The binder covers a largely helical surface of its target, a cobaltochelatase subunit from Candidatus Accumulibacter. One part of this surface is hydrophobic, with a tryptophan among aliphatic side chains, and another is rich in arginine. Every structure and outcome described here is a model's prediction, and none comes from an experiment.

Target sequence: MQPATVVGLQQWAAHVTLDERVLAYAVAIVRASRDTPGLASGAGPRGPIALVRAARARALIGGRGFATPDDVKAVALPALRHRVTPTAEAEIEGLTADELLHSLLERVPAPRL

Starting binder, an 82-residue minibinder: MSEEEFVEALKEGSENSDISSENFIKALADLDFAEDVASGEEKISEETKKDLEESKENLKEFVKNHPDIQEEFEATVDKALQ

Folding the sequences together gives this model.
Amino acid sequence: MQPATVVGLQQWAAHVTLDERVLAYAVAIVRASRDTPGLASGAGPRGPIALVRAARARALIGGRGFATPDDVKAVALPALRHRVTPTAEAEIEGLTADELLHSLLERVPAPRL
Amino acid sequence: MSEEEFVEALKEGSENSDISSENFIKALADLDFAEDVASGEEKISEETKKDLEESKENLKEFVKNHPDIQEEFEATVDKALQ
Repeated sequence: MQPATVVGLQQWAAHVTLDERVLAYAVAIVRASRDTPGLASGAGPRGPIALVRAARARALIGGRGFATPDDVKAVALPALRHRVTPTAEAEIEGLTADELLHSLLERVPAPRL
Repeated sequence: MSEEEFVEALKEGSENSDISSENFIKALADLDFAEDVASGEEKISEETKKDLEESKENLKEFVKNHPDIQEEFEATVDKALQ
């Protein structure tokens, strides 16, 4: 398999602008996932890349040339749910990756543009 | 395939597919994760493999008019599932 799929997915970035503050917000969410009680491991260095690409995709199919903090927030669960791991204690209490991610999003302030 | 052609295929799918925008974004996020698994950057659980199978089918439907893109998406996901 050629890396054409990765290149193709990344190339849509040229069609969707990302303000530095929106990028910083995506990074802040991923950093928070590494410091959230209930998550045994947070998202790794690929997490912000995945989050940004999903946000840009949302903007693109919505007909916009720019991604917003709302785009990042809306895609955080699908972008990160497979990249974090709940603790055994959290699982016993019935907490899922989705619920833990949703909760951390409430604590990470979104930028004003 | 050019950047413009790929972007137009995604826009066409978003306008013409029965797949919801939310499910499409989920499937693209899963494709991105699958690429990281296939490259060795991420690990995958058995539960996540079921999600990737569903997302593979959603991606193929989304770009049903573009067999070359379907093949690329399918190959990426299948490698991650090995």

At the start, binder helix 1 lies against target W12, H15, L60 and I61, while helix 2 runs past target A57 and P78 to R46, R53, H82 and R83. The following loop and helix 3 also reach this polar end. Below, residues belong to the binder unless marked as the target's. Each design is made from, and compared with, the baseline, meaning the best design so far.

## Design 1: E15K, N23D, E72A

The edits E15K, N23D and E72A together have a positive predicted effect. Positions 15 and 23 have no lasting contact with the target before or after. In helix 4, E72 grazes target M1 and A4, and alanine gives that up, while F6 gains packing against target W12. The edits make the binder less negative overall, but the contacts do not clearly explain the gain. All three enter the baseline.

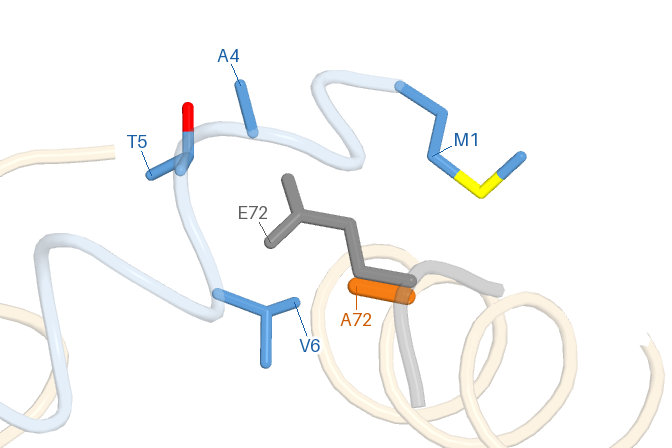
E72A is shown near target M1 and A4, with the old side chain gray, the new one orange and the target's residues blue. These views use one predicted model apiece and draw its polar contacts as dashes; the text follows the consensus of the predictions, so the two can differ.

## Design 2: F33S, E35I, E42R

With F33S, E35I and E42R, the predicted effect is strongly negative. The binder can no longer be placed reliably, so only the old contacts offer clues. F33 rests against target H82 and R83, E35 brushes target V6, and E42 in the loop forms a salt bridge with target R83. Serine probably leaves a packing gap, and arginine at 42 may repel the former partner.

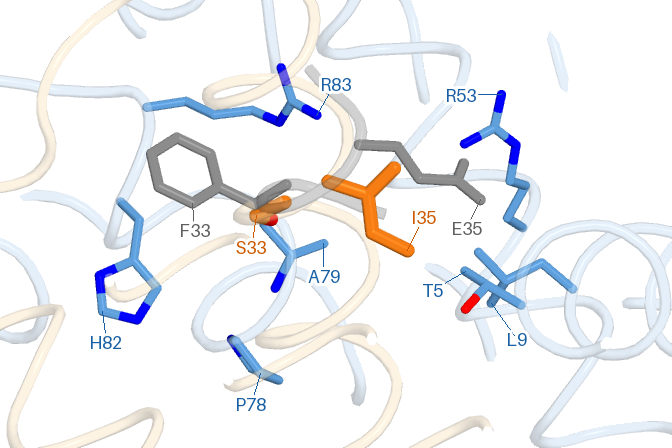
F33S and E35I are shown with target T5, L9, R53, H82 and R83.

## Design 3: K26M, D32H, T48N

Combining K26M, D32H and T48N gives a negative predicted effect. M26 still lies against target P78. H32 packs against target I49, A50 and R53, but trades the aspartate's salt bridge with that arginine for a hydrogen bond, and E35 takes up the bridge. N48 touches target H82 without threonine's hydrogen bond. The extra packing seems not to repay the altered polar contacts.

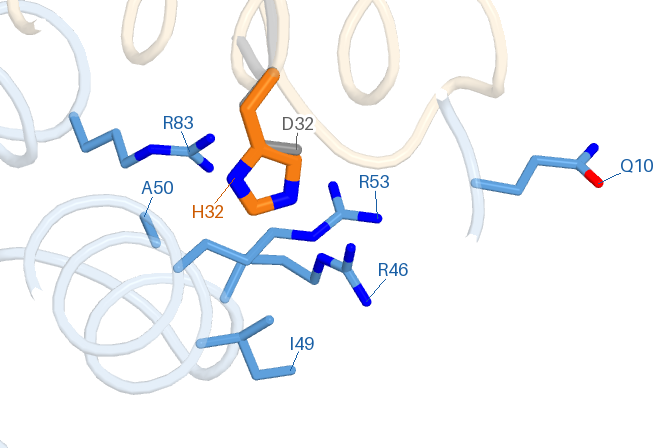
D32H appears among target I49, A50 and R53.

## Design 4: F33Y, E35L, F73K

For F33Y, E35L and F73K, the predicted effect is negative by a wide margin. No dependable binding geometry emerges. Tyrosine adds a hydroxyl to the ring that meets target H82 and R83, and leucine removes a charge near target V6. F73 in helix 4 has no steady target contact, so lysine there might act by disturbing the binder's own fold.

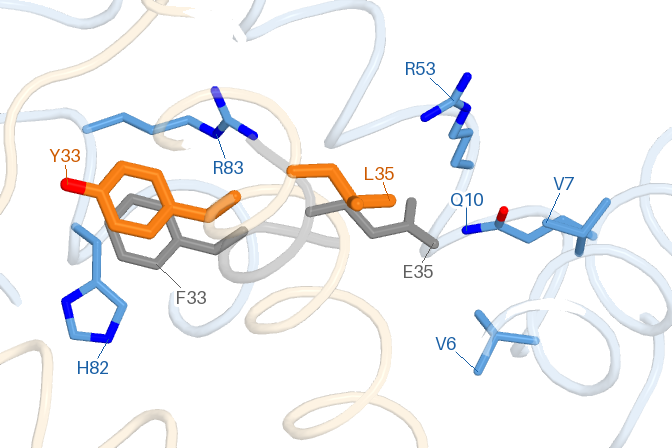
F33Y and E35L are drawn with target V6, R53, H82 and R83.

## Design 5: E3A, D36E, F73L

This design carries E3A, D36E and F73L, and its predicted effect is strongly negative. A3 packs against target Q11, and position 73 stays off the interface. D36 forms salt bridges with target R46 and R83, whereas E36 keeps only the latter, and E42 loses its own bridge to target R83. Glutamate preserves the charge, but its extra methylene may spoil the spacing of this network.

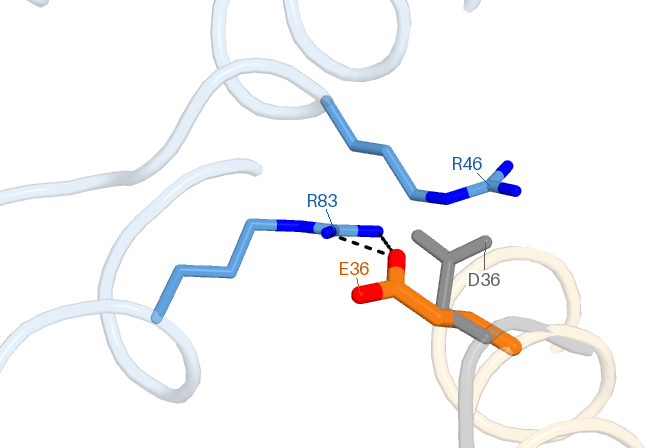
D36E is shown beside target R46 and R83.

## Design 6: L31M, F33Y, E71D

The predicted effect of L31M, F33Y and E71D is negative. Positions 31 and 71 do not engage the target in either form. Y33 keeps phenylalanine's packing against target H82 and R83, but nearby D36 stops packing against target R46, perhaps because the hydroxyl forces a local adjustment. Tyrosine can evidently be accommodated, so it is unlikely to explain design 4 by itself.

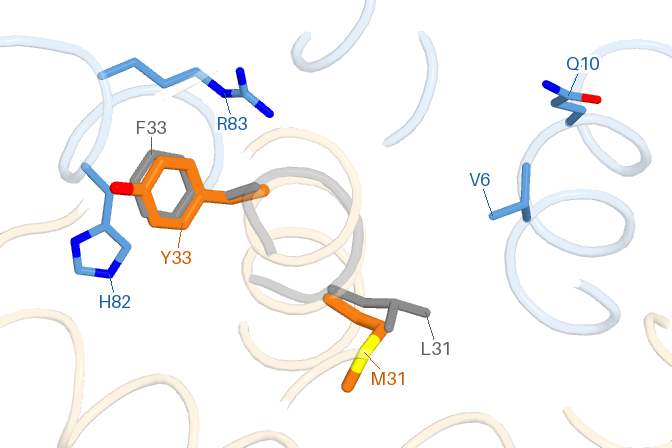
F33Y and L31M appear with target V6, Q10, H82 and R83.

## Design 7: K26L, F33L, T48P

Making K26L, F33L and T48P produces a negative predicted effect. Both leucines retain the old partners, target P78 for L26 and target H82 and R83 for L33. P48 lacks the hydrogen bond to target H82, and D51 no longer packs against that histidine. Proline has neither a hydroxyl nor a backbone NH, so it may distort helix 3 as well as remove a polar contact.

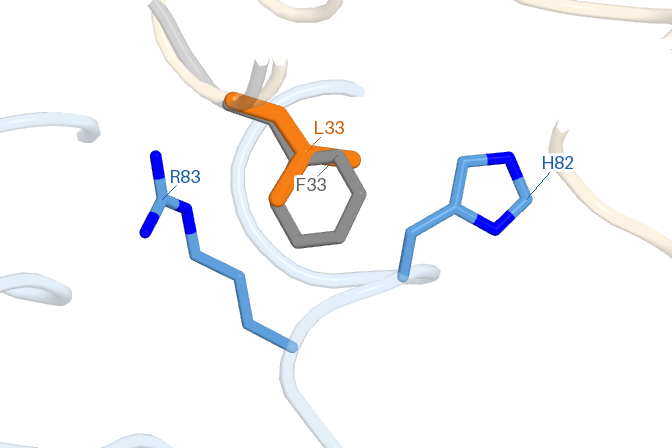
F33L is drawn against target H82 and R83.

## Design 8: E3L, D36I, A72E

E3L, D36I and the reversion A72E have a large negative predicted effect. The binder's position becomes uncertain. In the baseline, E3 only skims target Q11 and H15, and A72 has no stable partner on the target. D36I is the likeliest cause, since isoleucine cannot replace the salt bridges to target R46 and R83, although the edit is not tested alone.

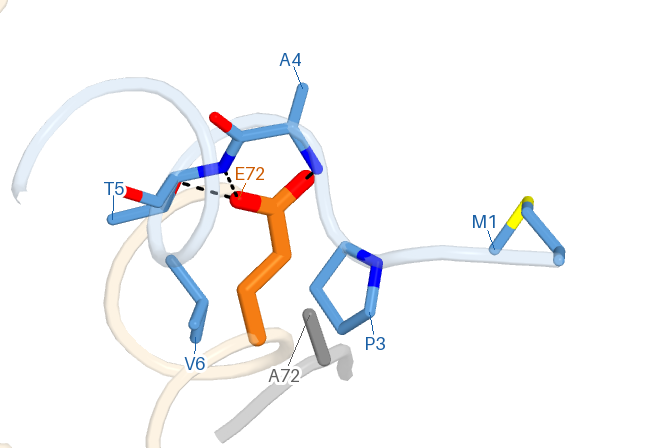
A72E is shown near target M1, P3 and A4.

## Design 9: A29E, F62N, E71G

When A29E, F62N and E71G are introduced, the predicted effect is sharply negative. There is no trustworthy model of the new complex. A29 sits against target P78, where a longer, charged side chain may fit poorly. F62 and E71 lie outside the interface, but losing an aromatic group and putting glycine in a helix could both loosen the fold.

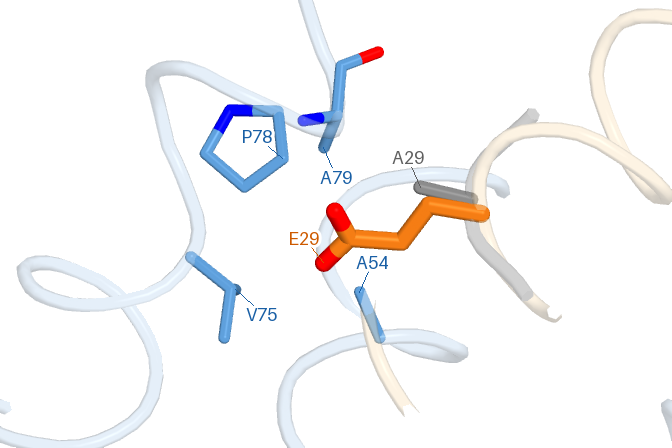
A29E, with the variant overlaid on the earlier design's pose, is shown among target A54, V75, P78 and A79.

## Design 10: I25Q, K26R, L31A

A strongly negative predicted effect follows from I25Q, K26R and L31A. I25 touches target A57, R58 and V75, but glutamine keeps only the arginine, suggesting that an amide suits this nonpolar patch poorly. R26 leaves target P78 and brings its positive charge close to target R81, where repulsion is likely. S14 also loses target I61, while position 31 remains out of contact.

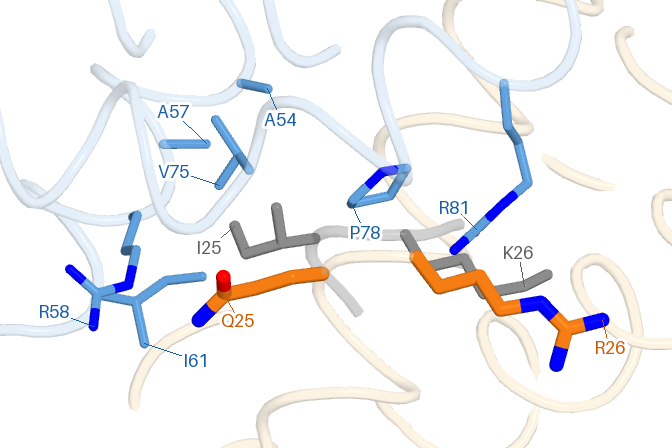
I25Q and K26R appear with target A57, R58, V75, P78 and R81.

## Design 11: K11F, F24L, A75I

Together, K11F, F24L and A75I yield a negative predicted effect. K11 packs against target L60, which phenylalanine hardly reaches. L24 maintains the contact with target I61, and I75 loses alanine's contact with target M1. Greater hydrophobicity does not guarantee better packing, and lysine's flexible chain may reach a surface that a rigid ring cannot.

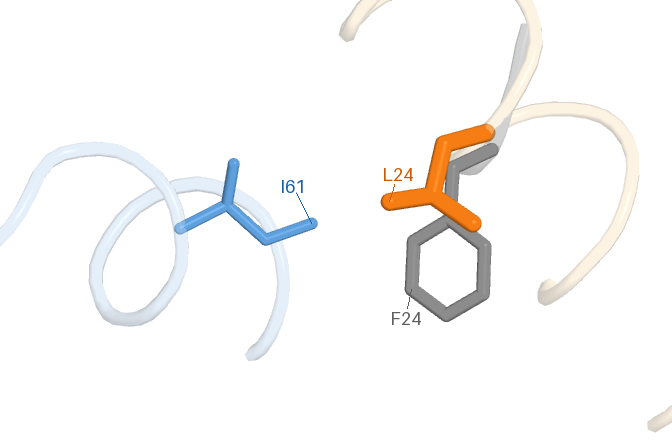
F24L is shown next to target I61.

## Design 12: E3P, E12K, A72E

Here the edits are E3P, E12K and A72E, and the predicted effect is strongly negative. The binder shifts on the target. Position 3 exchanges light contact with target Q11 and H15 for packing against target W12, E72 meets target P3, and position 12 stays clear. Proline may alter the start of helix 1, but the contacts do not reveal what drives the shift.

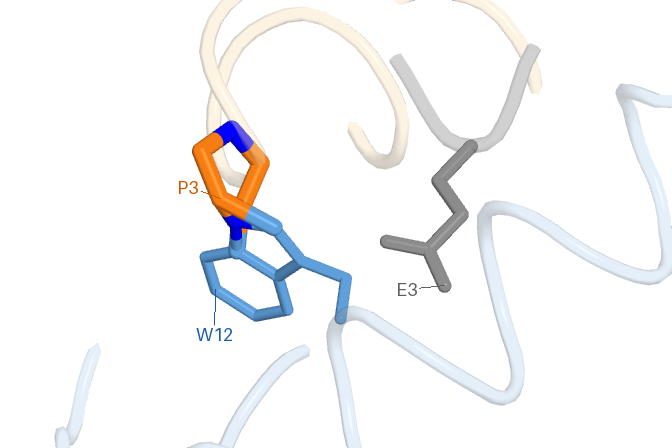
E3P is drawn beside target W12, with the old binder overlaid on the new pose.

## Design 13: E3A, I25L, L28F

With E3A, I25L and L28F, the predicted effect is strongly positive. A3 settles against target Q11 and W12, where glutamate made only glancing contact. L25 keeps target A57, R58 and V75 and adds target I61. L28 scarcely reaches target A57, whereas the larger F28 spans target A57 and W12.

Fuller coverage of the hydrophobic patch is a plausible reason, though no single edit can take the credit. The presence of E3A also suggests that the loss in design 5 owes more to its other edits. All three edits join the baseline.

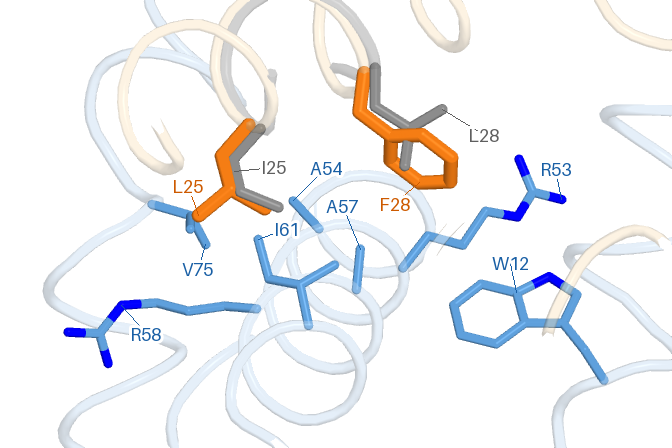
I25L and L28F are shown with target W12, A57, R58, I61 and V75.

## Design 14: S14D, F28M, F33E

Applied to the new baseline, S14D, F28M and F33E have a large negative predicted effect. The model finds no reliable placement. The edits put a charge where S14 meets target I61 and remove the rings that cover target W12 and A57 and target H82 and R83. An acid might seem well matched to target R83, but it probably cannot supply the broad packing surface of F33.

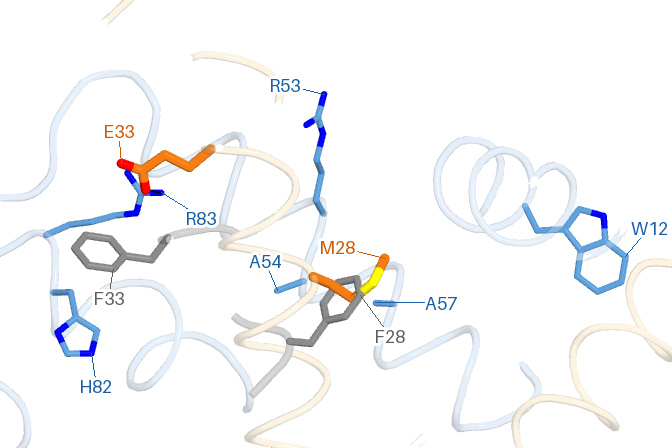
F28M and F33E appear with target W12, A57, H82 and R83.

## Design 15: L31F, F33D, E35H

For L31F, F33D and E35H, the predicted effect is strongly negative, and the arrangement of the complex is unresolved. Of these positions, only 33 steadily touches the target in the baseline, which points to the loss of its ring from target H82 and R83. Aspartate would also add negative charge near D30, D32 and D36.

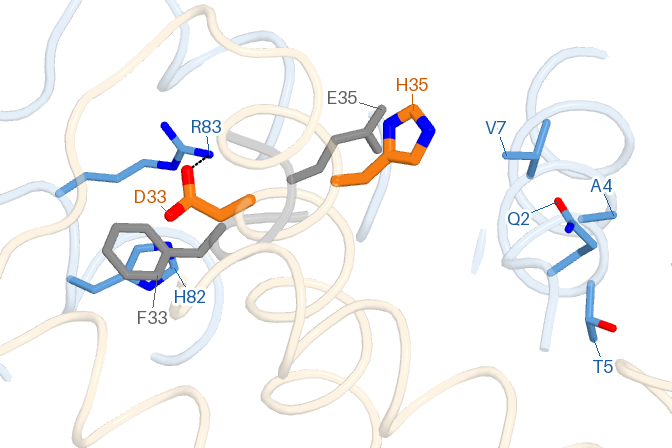
F33D and E35H are drawn with target T5, V7, H82 and R83.

## Design 16: F6D, L10A, A72M

The combination of F6D, L10A and A72M has a sharply negative predicted effect. D6 loses target W12, A10 leaves target L60 and merely brushes target T5, and M72 makes no lasting contact. The binder moves, parting A3 from target Q11 and W12 and V7 from target H15, and bringing K26 near the like charge of target R81. The large hydrophobic side chains of helix 1 appear to help hold it in register.

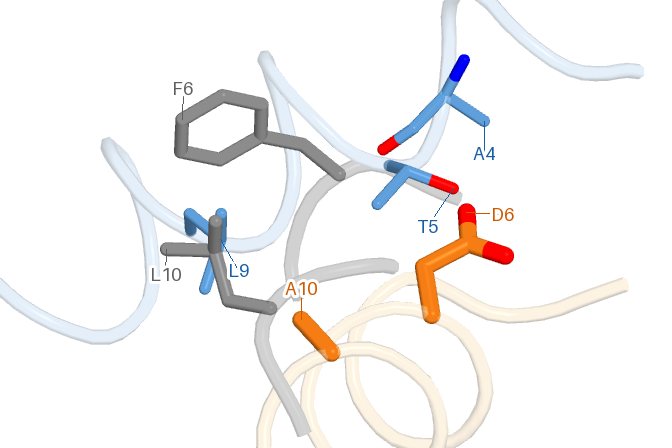
F6D and L10A are shown near target A4, T5 and L9, with the old binder overlaid on the new pose.

## Design 17: F6Y, F28M, A29M

F6Y, F28M and A29M give a predicted effect that is strongly negative. Positions 6 and 28 both leave target W12 as the binder shifts: Y6 hydrogen-bonds to the backbone of target G8, and M28 lies against target G8 and L9. M29 adds target A54 and A79 to its contact with target P78, but V7 loses target H15 and L60. Extra bulk at 29 may push the binder into a poorer fit despite the new contacts.

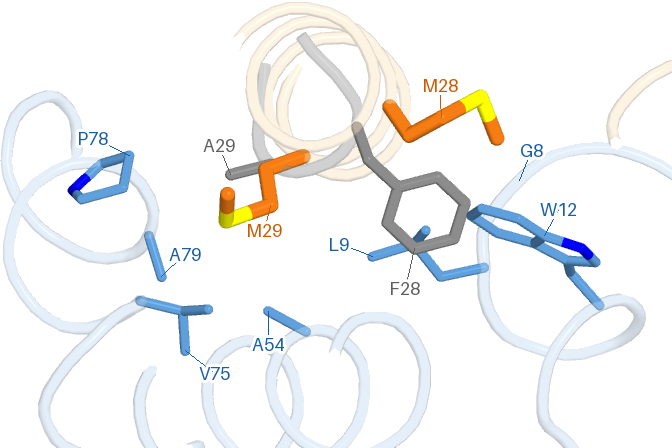
A29M and F28M appear with target G8, L9, W12, A54, P78 and A79.

## Design 18: L25W, L31W, A72L

The predicted effect of L25W, L31W and A72L is negative, and large. W25 keeps all of leucine's partners, W31 reaches target L9, and L72 reaches target T5. D32 also gains a salt bridge with target R83. However, V7, L10 and S14 lose target H15, L60 and I61, respectively, so the bulkier side chains may be prying helix 1 away.

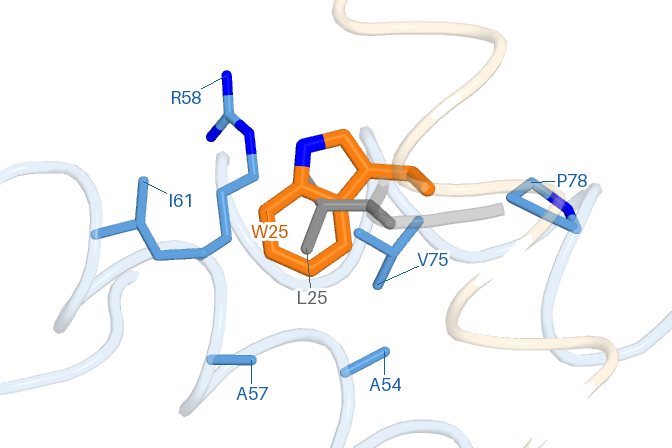
L25W is shown among target A57, R58, I61 and V75.

## What the target wants

Design 13 is the best overall, with a strongly positive predicted effect relative to the start and a confidently modelled interface. It carries E3A, E15K, N23D, I25L, L28F and E72A.

Final sequence: MSAEEFVEALKEGSKNSDISSEDFLKAFADLDFAEDVASGEEKISEETKKDLEESKENLKEFVKNHPDIQEAFEATVDKALQ

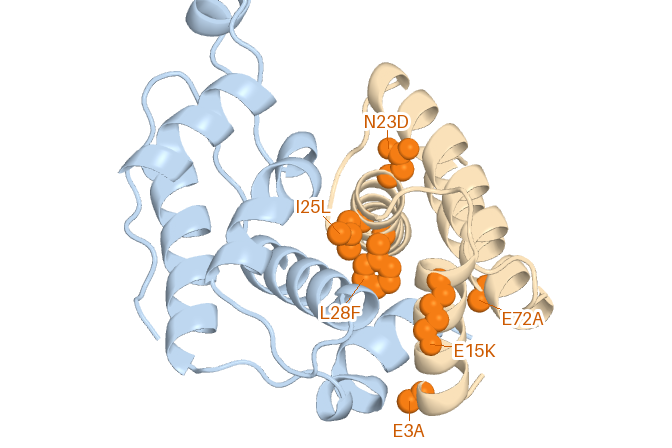
The final complex is shown with the target pale blue, the binder pale orange and the side chains that differ from the start as orange spheres.

The predictions favor well-fitted hydrophobic side chains over target W12, A57, L60, I61 and V75. These come from A3, F6, V7 and L10 in helix 1 and from F24, L25 and F28 in helix 2, with a small A29 against target P78. At the polar end, they favor phenylalanine at 33 against target H82 and R83, surrounded by acids: D32 for target R53, the short D36 for target R46 and R83, and E42 for target R83. D30 and T48 supply hydrogen bonds to target H82.

Because the edits come in groups, each preference is an inference. The predictions disfavor designs that replace F33, especially with a small or acidic residue, lengthen or remove the acid at 36, or lose the hydrogen bond at 48. They also weigh against polar replacements at 6 and 25, positive charge close to target R81, and added bulk that gains contacts on helix 2 at the expense of those on helix 1.